Researcher: The site on this DUF3168 domain-containing protein from Parapedobacter mixes exposed hydrophobic strands with lysines and arginines. How can a helical minibinder cover the greasy parts while satisfying the polar groups among them?

The target is MRTTLDITEILYGLVNVPEVTAIISGSTYRDERPENSAVQDVVCTSTTVDNEPFQEGVGYVNIHDPGTMPNHVWFKTVTGIIVPILKSHYVRNDYSLLVTNAAGPIKQEKQQGYFMSIRVRLKLYYNN

The 91-residue starting binder is DKEKEKEEIKKEIEEAKEKRNELEELNEEIDKIFSKKKEKVEEIYKDDDEKWWEAQFKLDDIQFGLEEYIFDEMPNLQLKINKLERKLEEL

This is the structural model for those sequences.
Amino acid sequence: MRTTLDITEILYGLVNVPEVTAIISGSTYRDERPENSAVQDVVCTSTTVDNEPFQEGVGYVNIHDPGTMPNHVWFKTVTGIIVPILKSHYVRNDYSLLVTNAAGPIKQEKQQGYFMSIRVRLKLYYNN
Amino acid sequence: DKEKEKEEIKKEIEEAKEKRNELEELNEEIDKIFSKKKEKVEEIYKDDDEKWWEAQFKLDDIQFGLEEYIFDEMPNLQLKINKLERKLEEL
């Protein structure tokens, strides 16, 4: 049965907030950002695996900067805002969220820029 | 009888909530410990971004691993509480 909750939508809602949008020059996106974006973007993605009693999945909050070198100050600032937001949702009535990894800054292979990736694991409760 | 069943369910809910609270307190203590360690990393490596990230990620790996143990237990407790609360409402 398809849940009414979507991991990507949960992540998007958590990070598309004034504290984050005020410090990025671009936007927050579901799944993908514009090709060759020349601004700072946040991208939320996910996969879902259906397991009883929980629907489980992995999500990513990817943070992009278009510079030719790592923008360390900005990356530290943005992760310092996003990670605590995600961690504050560790247990909810309708889902549980765990931050499992943070990596970067990593040079992008196909376009200019660097990104960081925050990996999360969610357990969604059916019929909450 | 029905009143005895309700009281037993209420007791189970309170016991499950108490265990959940203990795990939440443990998670908060873990966060406090690692926040202090991350502050030291900031002081030590403020002028070396590469070492700053390396140290922060090593601390994160340890903290996330500890939190994962709690994470496996917490959803089961919350689901148990939700089911018991629904059962109590039906009585």

Modeller: Its second helix makes most of the contacts, laying aromatic side chains on the target and pairing acids with its positive charges. All structures and binding outcomes here are computed predictions, not measurements. Each mutant is compared with the parent, the best design up to that point.

Researcher: Following P75V in the binder's second helix, how does binding compare with the parent's?

Modeller: It is predicted to be better. Proline packs on the target's F54, K123 and Y125, and valine keeps only K123 and Y125. Nearby, binder F71, M74 and Q78 gain contacts with target V91, Y90 and R92 respectively, though binder I70 leaves Y90. Proline lacks the amide hydrogen a helix uses, so removing it may let this stretch settle better. P75V is carried forward.

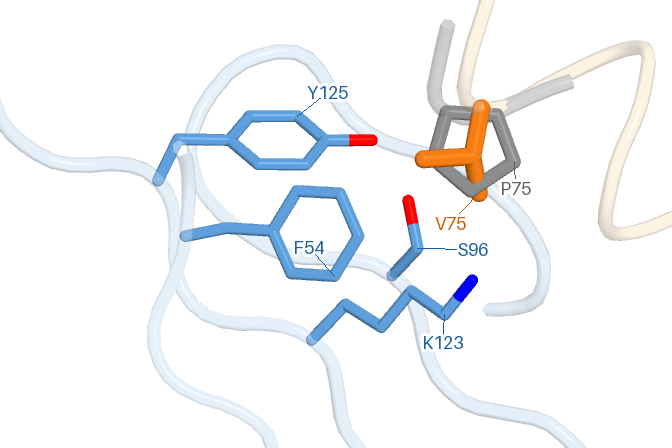
P75V, with the old side chain in gray, the new one in orange, and target F54, S96, K123 and Y125 in blue. Dashes in these pictures mark polar contacts in a single prediction; the text goes by what most predictions agree on, which may be fewer bonds.

Researcher: Is binding increased, decreased or unchanged by D60T, in the same helix?

Modeller: Decreased, in the prediction. Neither side chain makes steady contact with the target. A distant hydrogen bond from binder R86 to the backbone of target N128 disappears, but the local contacts offer no explanation.

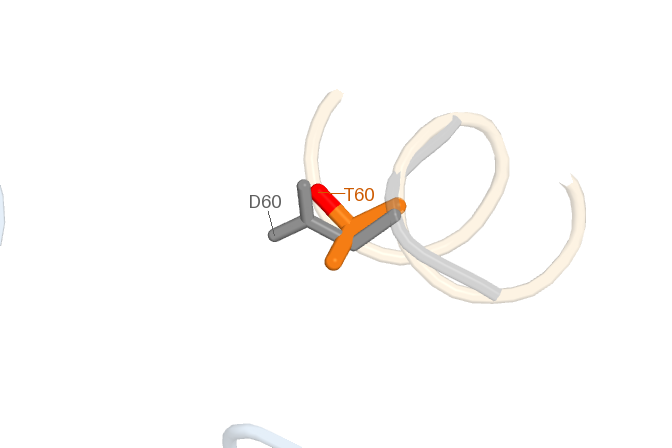
D60T, with no target residue close enough to be drawn.

Researcher: Does N27L, in the first helix, reduce affinity?

Modeller: Yes, predicted affinity falls. Both side chains pack on target Y90, but with leucine, binder E67 and F71 lose their backbone hydrogen bonds to that tyrosine and M74 loses its packing there. E67 forms a different hydrogen bond to Y90. The small polar asparagine may help position the tyrosine against the second helix.

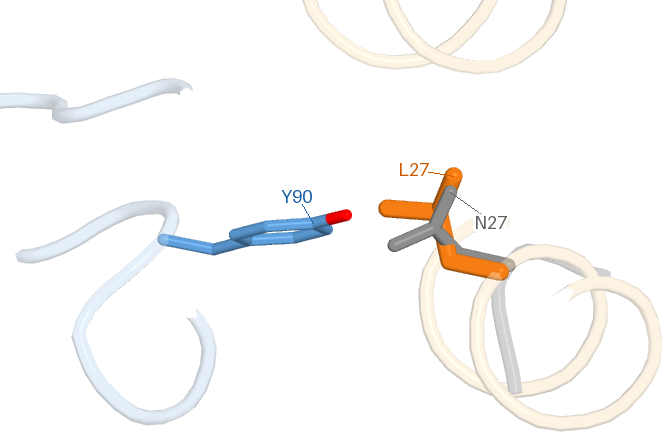
N27L beside target Y90.

Researcher: How does the E67Q mutant compare with the parent?

Modeller: It is expected to bind worse. The glutamate, in the second helix, has a salt bridge to target K87 and a backbone hydrogen bond to Y90, whereas glutamine only grazes Y90. Binder N27 also leaves Y90, and F64 trades target V99 and N101 for L98. Losing the polar links with nothing in their place is a plausible cause.

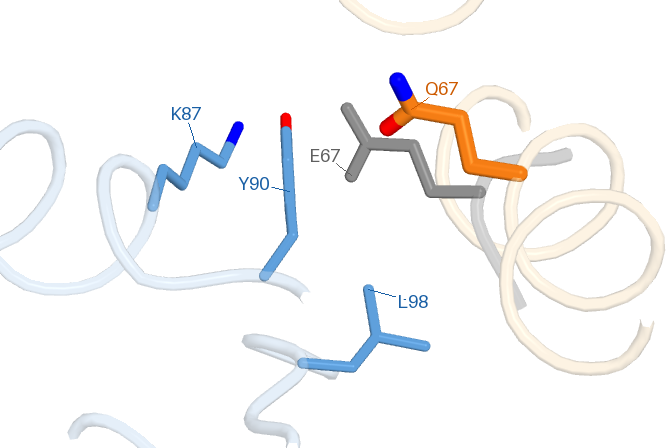
E67Q with target K87, Y90 and L98.

Researcher: How would you classify the effect of F57N, in the second helix?

Modeller: As a large decrease in predicted binding. Phenylalanine covers target A102, A103, G104 and M116, where small residues leave room for a broad ring. Asparagine merely brushes A102 and G104, probably leaving that nonpolar patch uncovered. Farther off, binder Q78 loses target Y125 and R86 loses N128, while W53 gains packing on target H72.

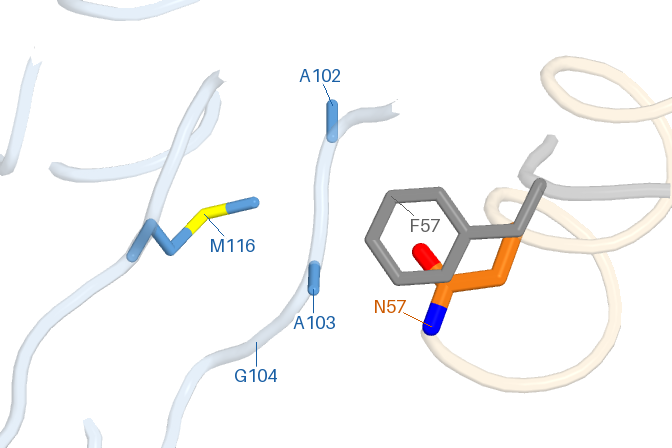
F57N with target A102, A103, G104 and M116.

Researcher: Does Q78D, farther along that helix, cost affinity?

Modeller: Yes, the modelled affinity drops. Glutamine reaches target V91, R92, N93 and Y125, while aspartate scarcely meets Y125. Binder M74 comes off Y90 and N82 loses its hydrogen bond to the backbone of target N93, although V75 picks up F54. A short, charged side chain may be unable to repay the cost of shedding water here.

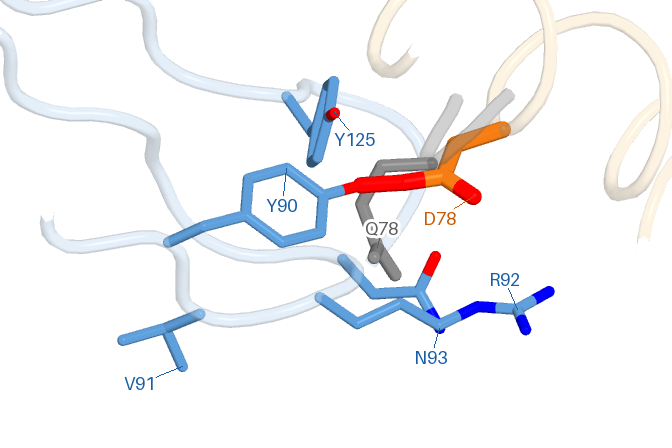
Q78D with target Y90, V91, R92, N93 and Y125.

Researcher: With E68D, is the binder better or worse than the parent?

Modeller: The two are predicted to bind comparably. From the middle of the second helix, aspartate still packs on target L98 and forms the salt bridge to R121, giving up only glutamate's packing on that arginine. Either acid apparently reaches far enough. The parent keeps E68.

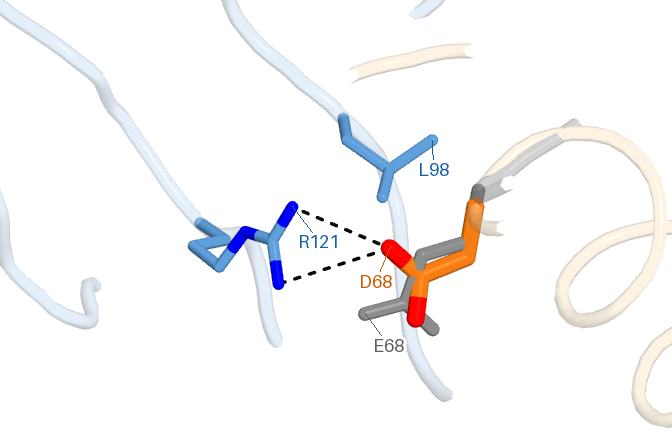
E68D with target L98 and R121.

Researcher: Is binding increased, decreased or unchanged by F71L, a helical turn away?

Modeller: Essentially unchanged, as computed. Phenylalanine lies across target Y90, V91, S96, L97, L98, R121 and K123, and leucine retains just Y90, V91 and L98. The backbone hydrogen bonds from binder positions 67 and 71 to Y90 go too, as does V75's contact with K123. So much loss makes the tie surprising, but the remaining hydrophobic packing may be what matters most. F71 stays.

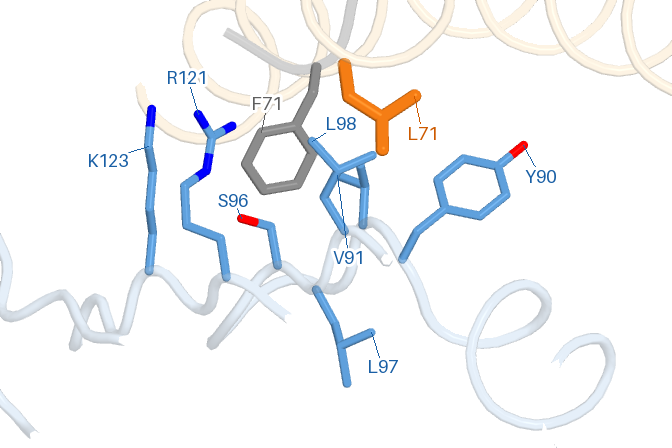
F71L with target Y90, V91, S96, L97, L98, R121 and K123.

Researcher: Does Q78N reduce affinity?

Modeller: No, predicted affinity seems steady. Asparagine exchanges glutamine's packing on target V91, R92, N93 and Y125 for a hydrogen bond to Y125. As with aspartate, binder M74 and N82 lose their links to Y90 and N93, and V75 gains F54. R86 also loses N128. Since asparagine is about aspartate's size, the earlier setback probably reflects charge or the missing hydrogen bond more than length. Q78 stays.

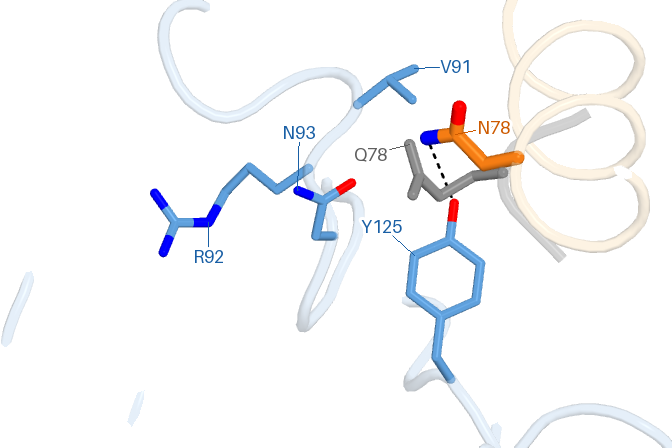
Q78N with target V91, R92, N93 and Y125.

Researcher: Following M74I, also in the second helix, how does binding compare?

Modeller: It is predicted to be worse. Isoleucine packs on target Y90 and V91 just as methionine does, but binder F71 and Q78 lose V91, and E67 loses its salt bridge to K87. Branching close to the backbone may crowd a spot that flexible methionine fits easily.

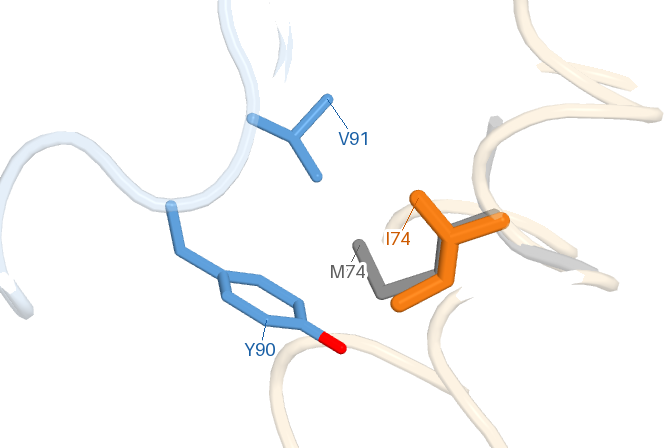
M74I with target Y90 and V91.

Researcher: How would you classify V75T?

Modeller: Predicted binding is increased. Valine packs on target K123 and Y125. Threonine keeps Y125, lets go of K123, and both packs on and hydrogen bonds to S96. The two side chains have nearly the same shape, so the hydroxyl finding a partner is the likely benefit. The parent now carries T75.

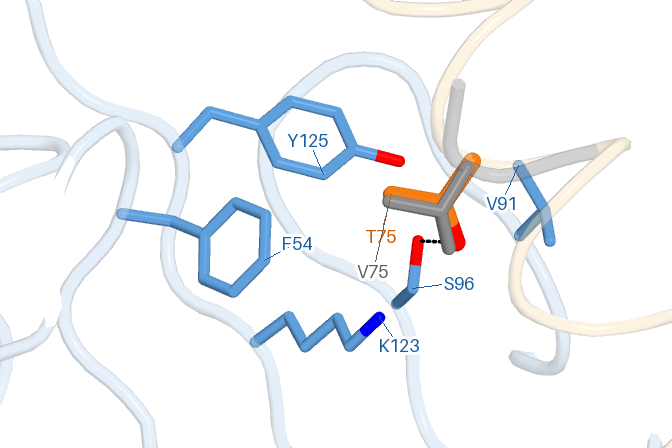
V75T with target F54, V91, S96, K123 and Y125.

Researcher: Does W52Y, early in the second helix, weaken binding?

Modeller: No, the expected affinity holds level. Tryptophan and tyrosine both pack on target K76, in a helix, and either ring seems adequate to lie against a lysine's hydrocarbon chain. W52 is retained.

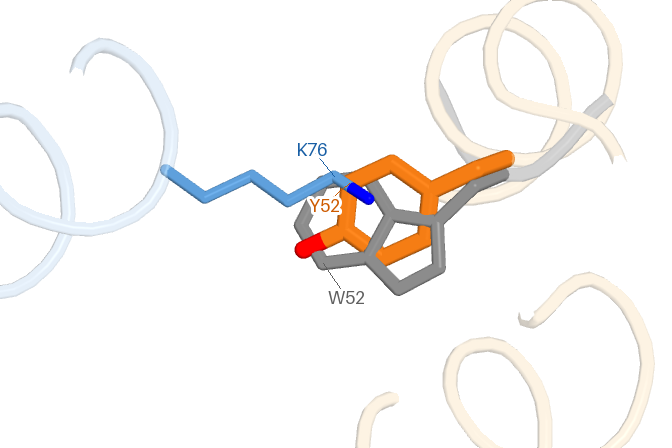
W52Y beside target K76.

Researcher: How does E67N compare with the parent?

Modeller: It is predicted to bind better. Asparagine replaces the salt bridge to target K87 with a hydrogen bond and preserves the backbone hydrogen bond to Y90. Glutamine, tested on the earlier parent, is also neutral but holds neither link. I infer that a shorter amide fits here, satisfying the lysine without the cost of partly burying a charge. N67 joins T75 in the parent.

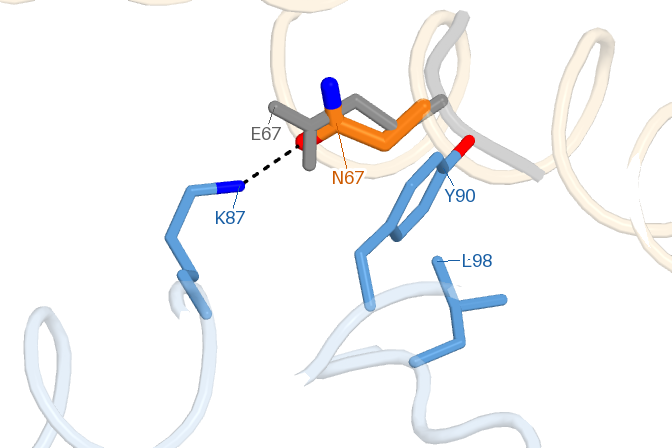
E67N with target K87, Y90 and L98.

Researcher: On this parent, is binding increased, decreased or unchanged by F57N?

Modeller: Sharply decreased in the prediction, as before. The ring's packing on target A102, A103, G104 and M116 again shrinks to a faint touch on A102 and G104. No other contacts change this time, which points to the local packing as the cause.

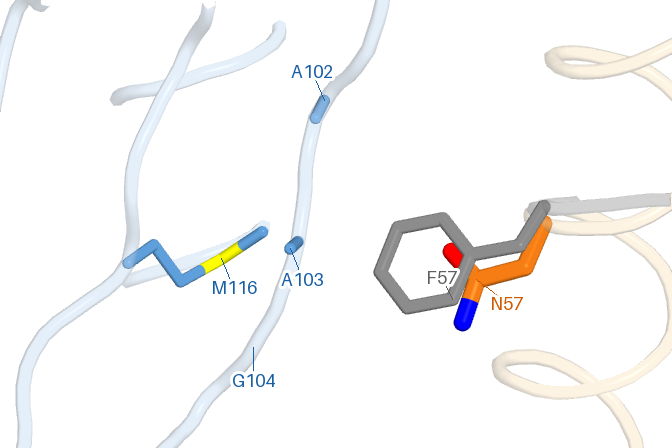
F57N with target A102, A103, G104 and M116.

Researcher: Does W52Y reduce affinity now that N67 is present?

Modeller: No, computed affinity is again about the same. Tyrosine takes over tryptophan's packing on target K76, so this position seems tolerant of ring size in both backgrounds. The parent keeps tryptophan.

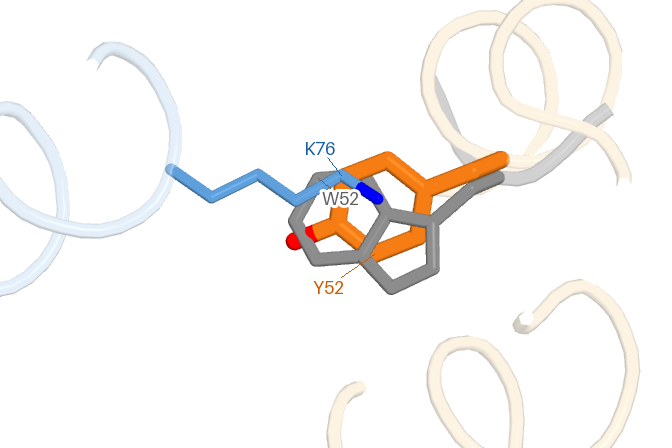
W52Y beside target K76.

Researcher: Following E28Q, in the first helix, how does the binder compare?

Modeller: It is expected to bind comparably. Although it neighbours binder N27, this position has no lasting target contact as either acid or amide, so its charge probably matters little. E28 remains.

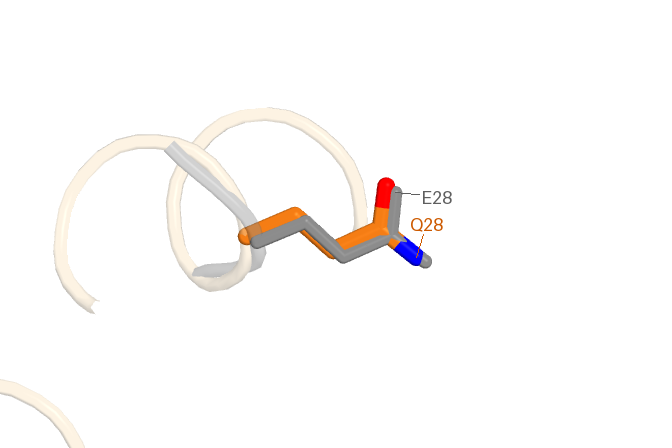
E28Q, with no target residue near enough to be shown.

Researcher: How would you classify D60T on the current parent?

Modeller: Predicted binding is about unchanged. Aspartate now grazes target A102, and threonine makes no steady contact. The contacts do not explain why the same replacement fares worse on the earlier parent. With no gain in either case, D60 stays.

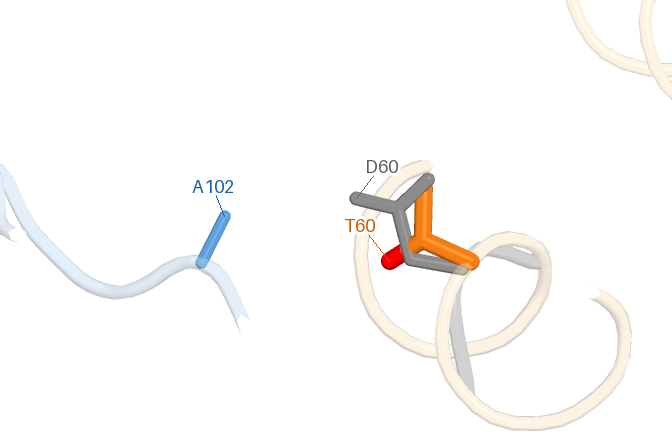
D60T near target A102.

Researcher: And does N27L reduce this parent's affinity?

Modeller: Yes, predicted affinity falls steeply. Asparagine now hydrogen bonds to target Y90 as well as packing on it, and leucine can only pack. Binder N67 loses its bonds to K87 and Y90, F71 loses its backbone bond to Y90, and binder K38 comes close to the like-charged K87. The larger penalty suggests that N27 and N67 support a shared polar network.

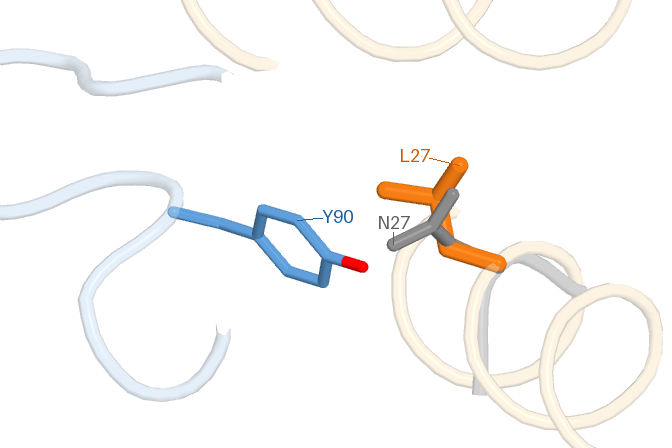
N27L beside target Y90.

Researcher: Which design comes out best overall?

Modeller: The one with E67N+P75T, reached through valine at position 75. It is predicted to bind far better than the start, and its modelled interface is confident.

Its sequence is DKEKEKEEIKKEIEEAKEKRNELEELNEEIDKIFSKKKEKVEEIYKDDDEKWWEAQFKLDDIQFGLNEYIFDEMTNLQLKINKLERKLEEL

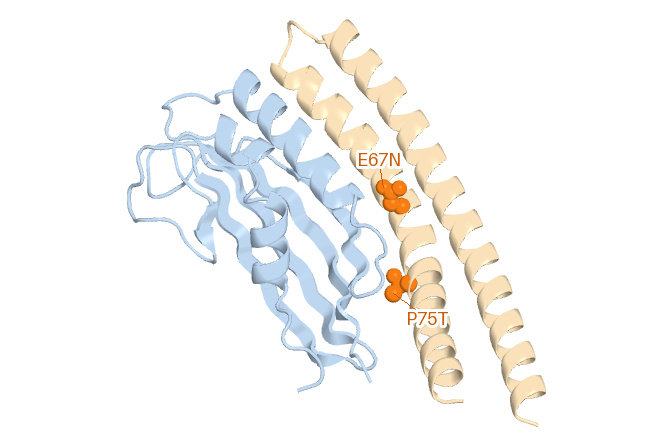
The final complex, with the target in pale blue, the binder in pale orange, and side chains that differ from the start as orange spheres.

Researcher: What does this target want from a binder?

Modeller: The predictions favor hydrophobic coverage of its strands with well-placed polar partners alongside. Binder position 57 wants a large nonpolar side chain such as phenylalanine over target A102 to G104 and M116. Position 71 accepts phenylalanine or leucine, 52 accepts tryptophan or tyrosine, and 74 prefers methionine to isoleucine. Binder W53 and F64 also pack on the target, and D31, D49 and D72 form salt bridges, but their importance is untested.

Around target K87 and Y90, the predictions favor asparagine at binder positions 27 and 67. Threonine at 75 suits target S96, either acid at 68 serves target R121, and a neutral amide suits 78. They disfavor proline at 75, leucine at 27, glutamine at 67, aspartate at 78, and a small polar residue such as asparagine in place of the ring at 57.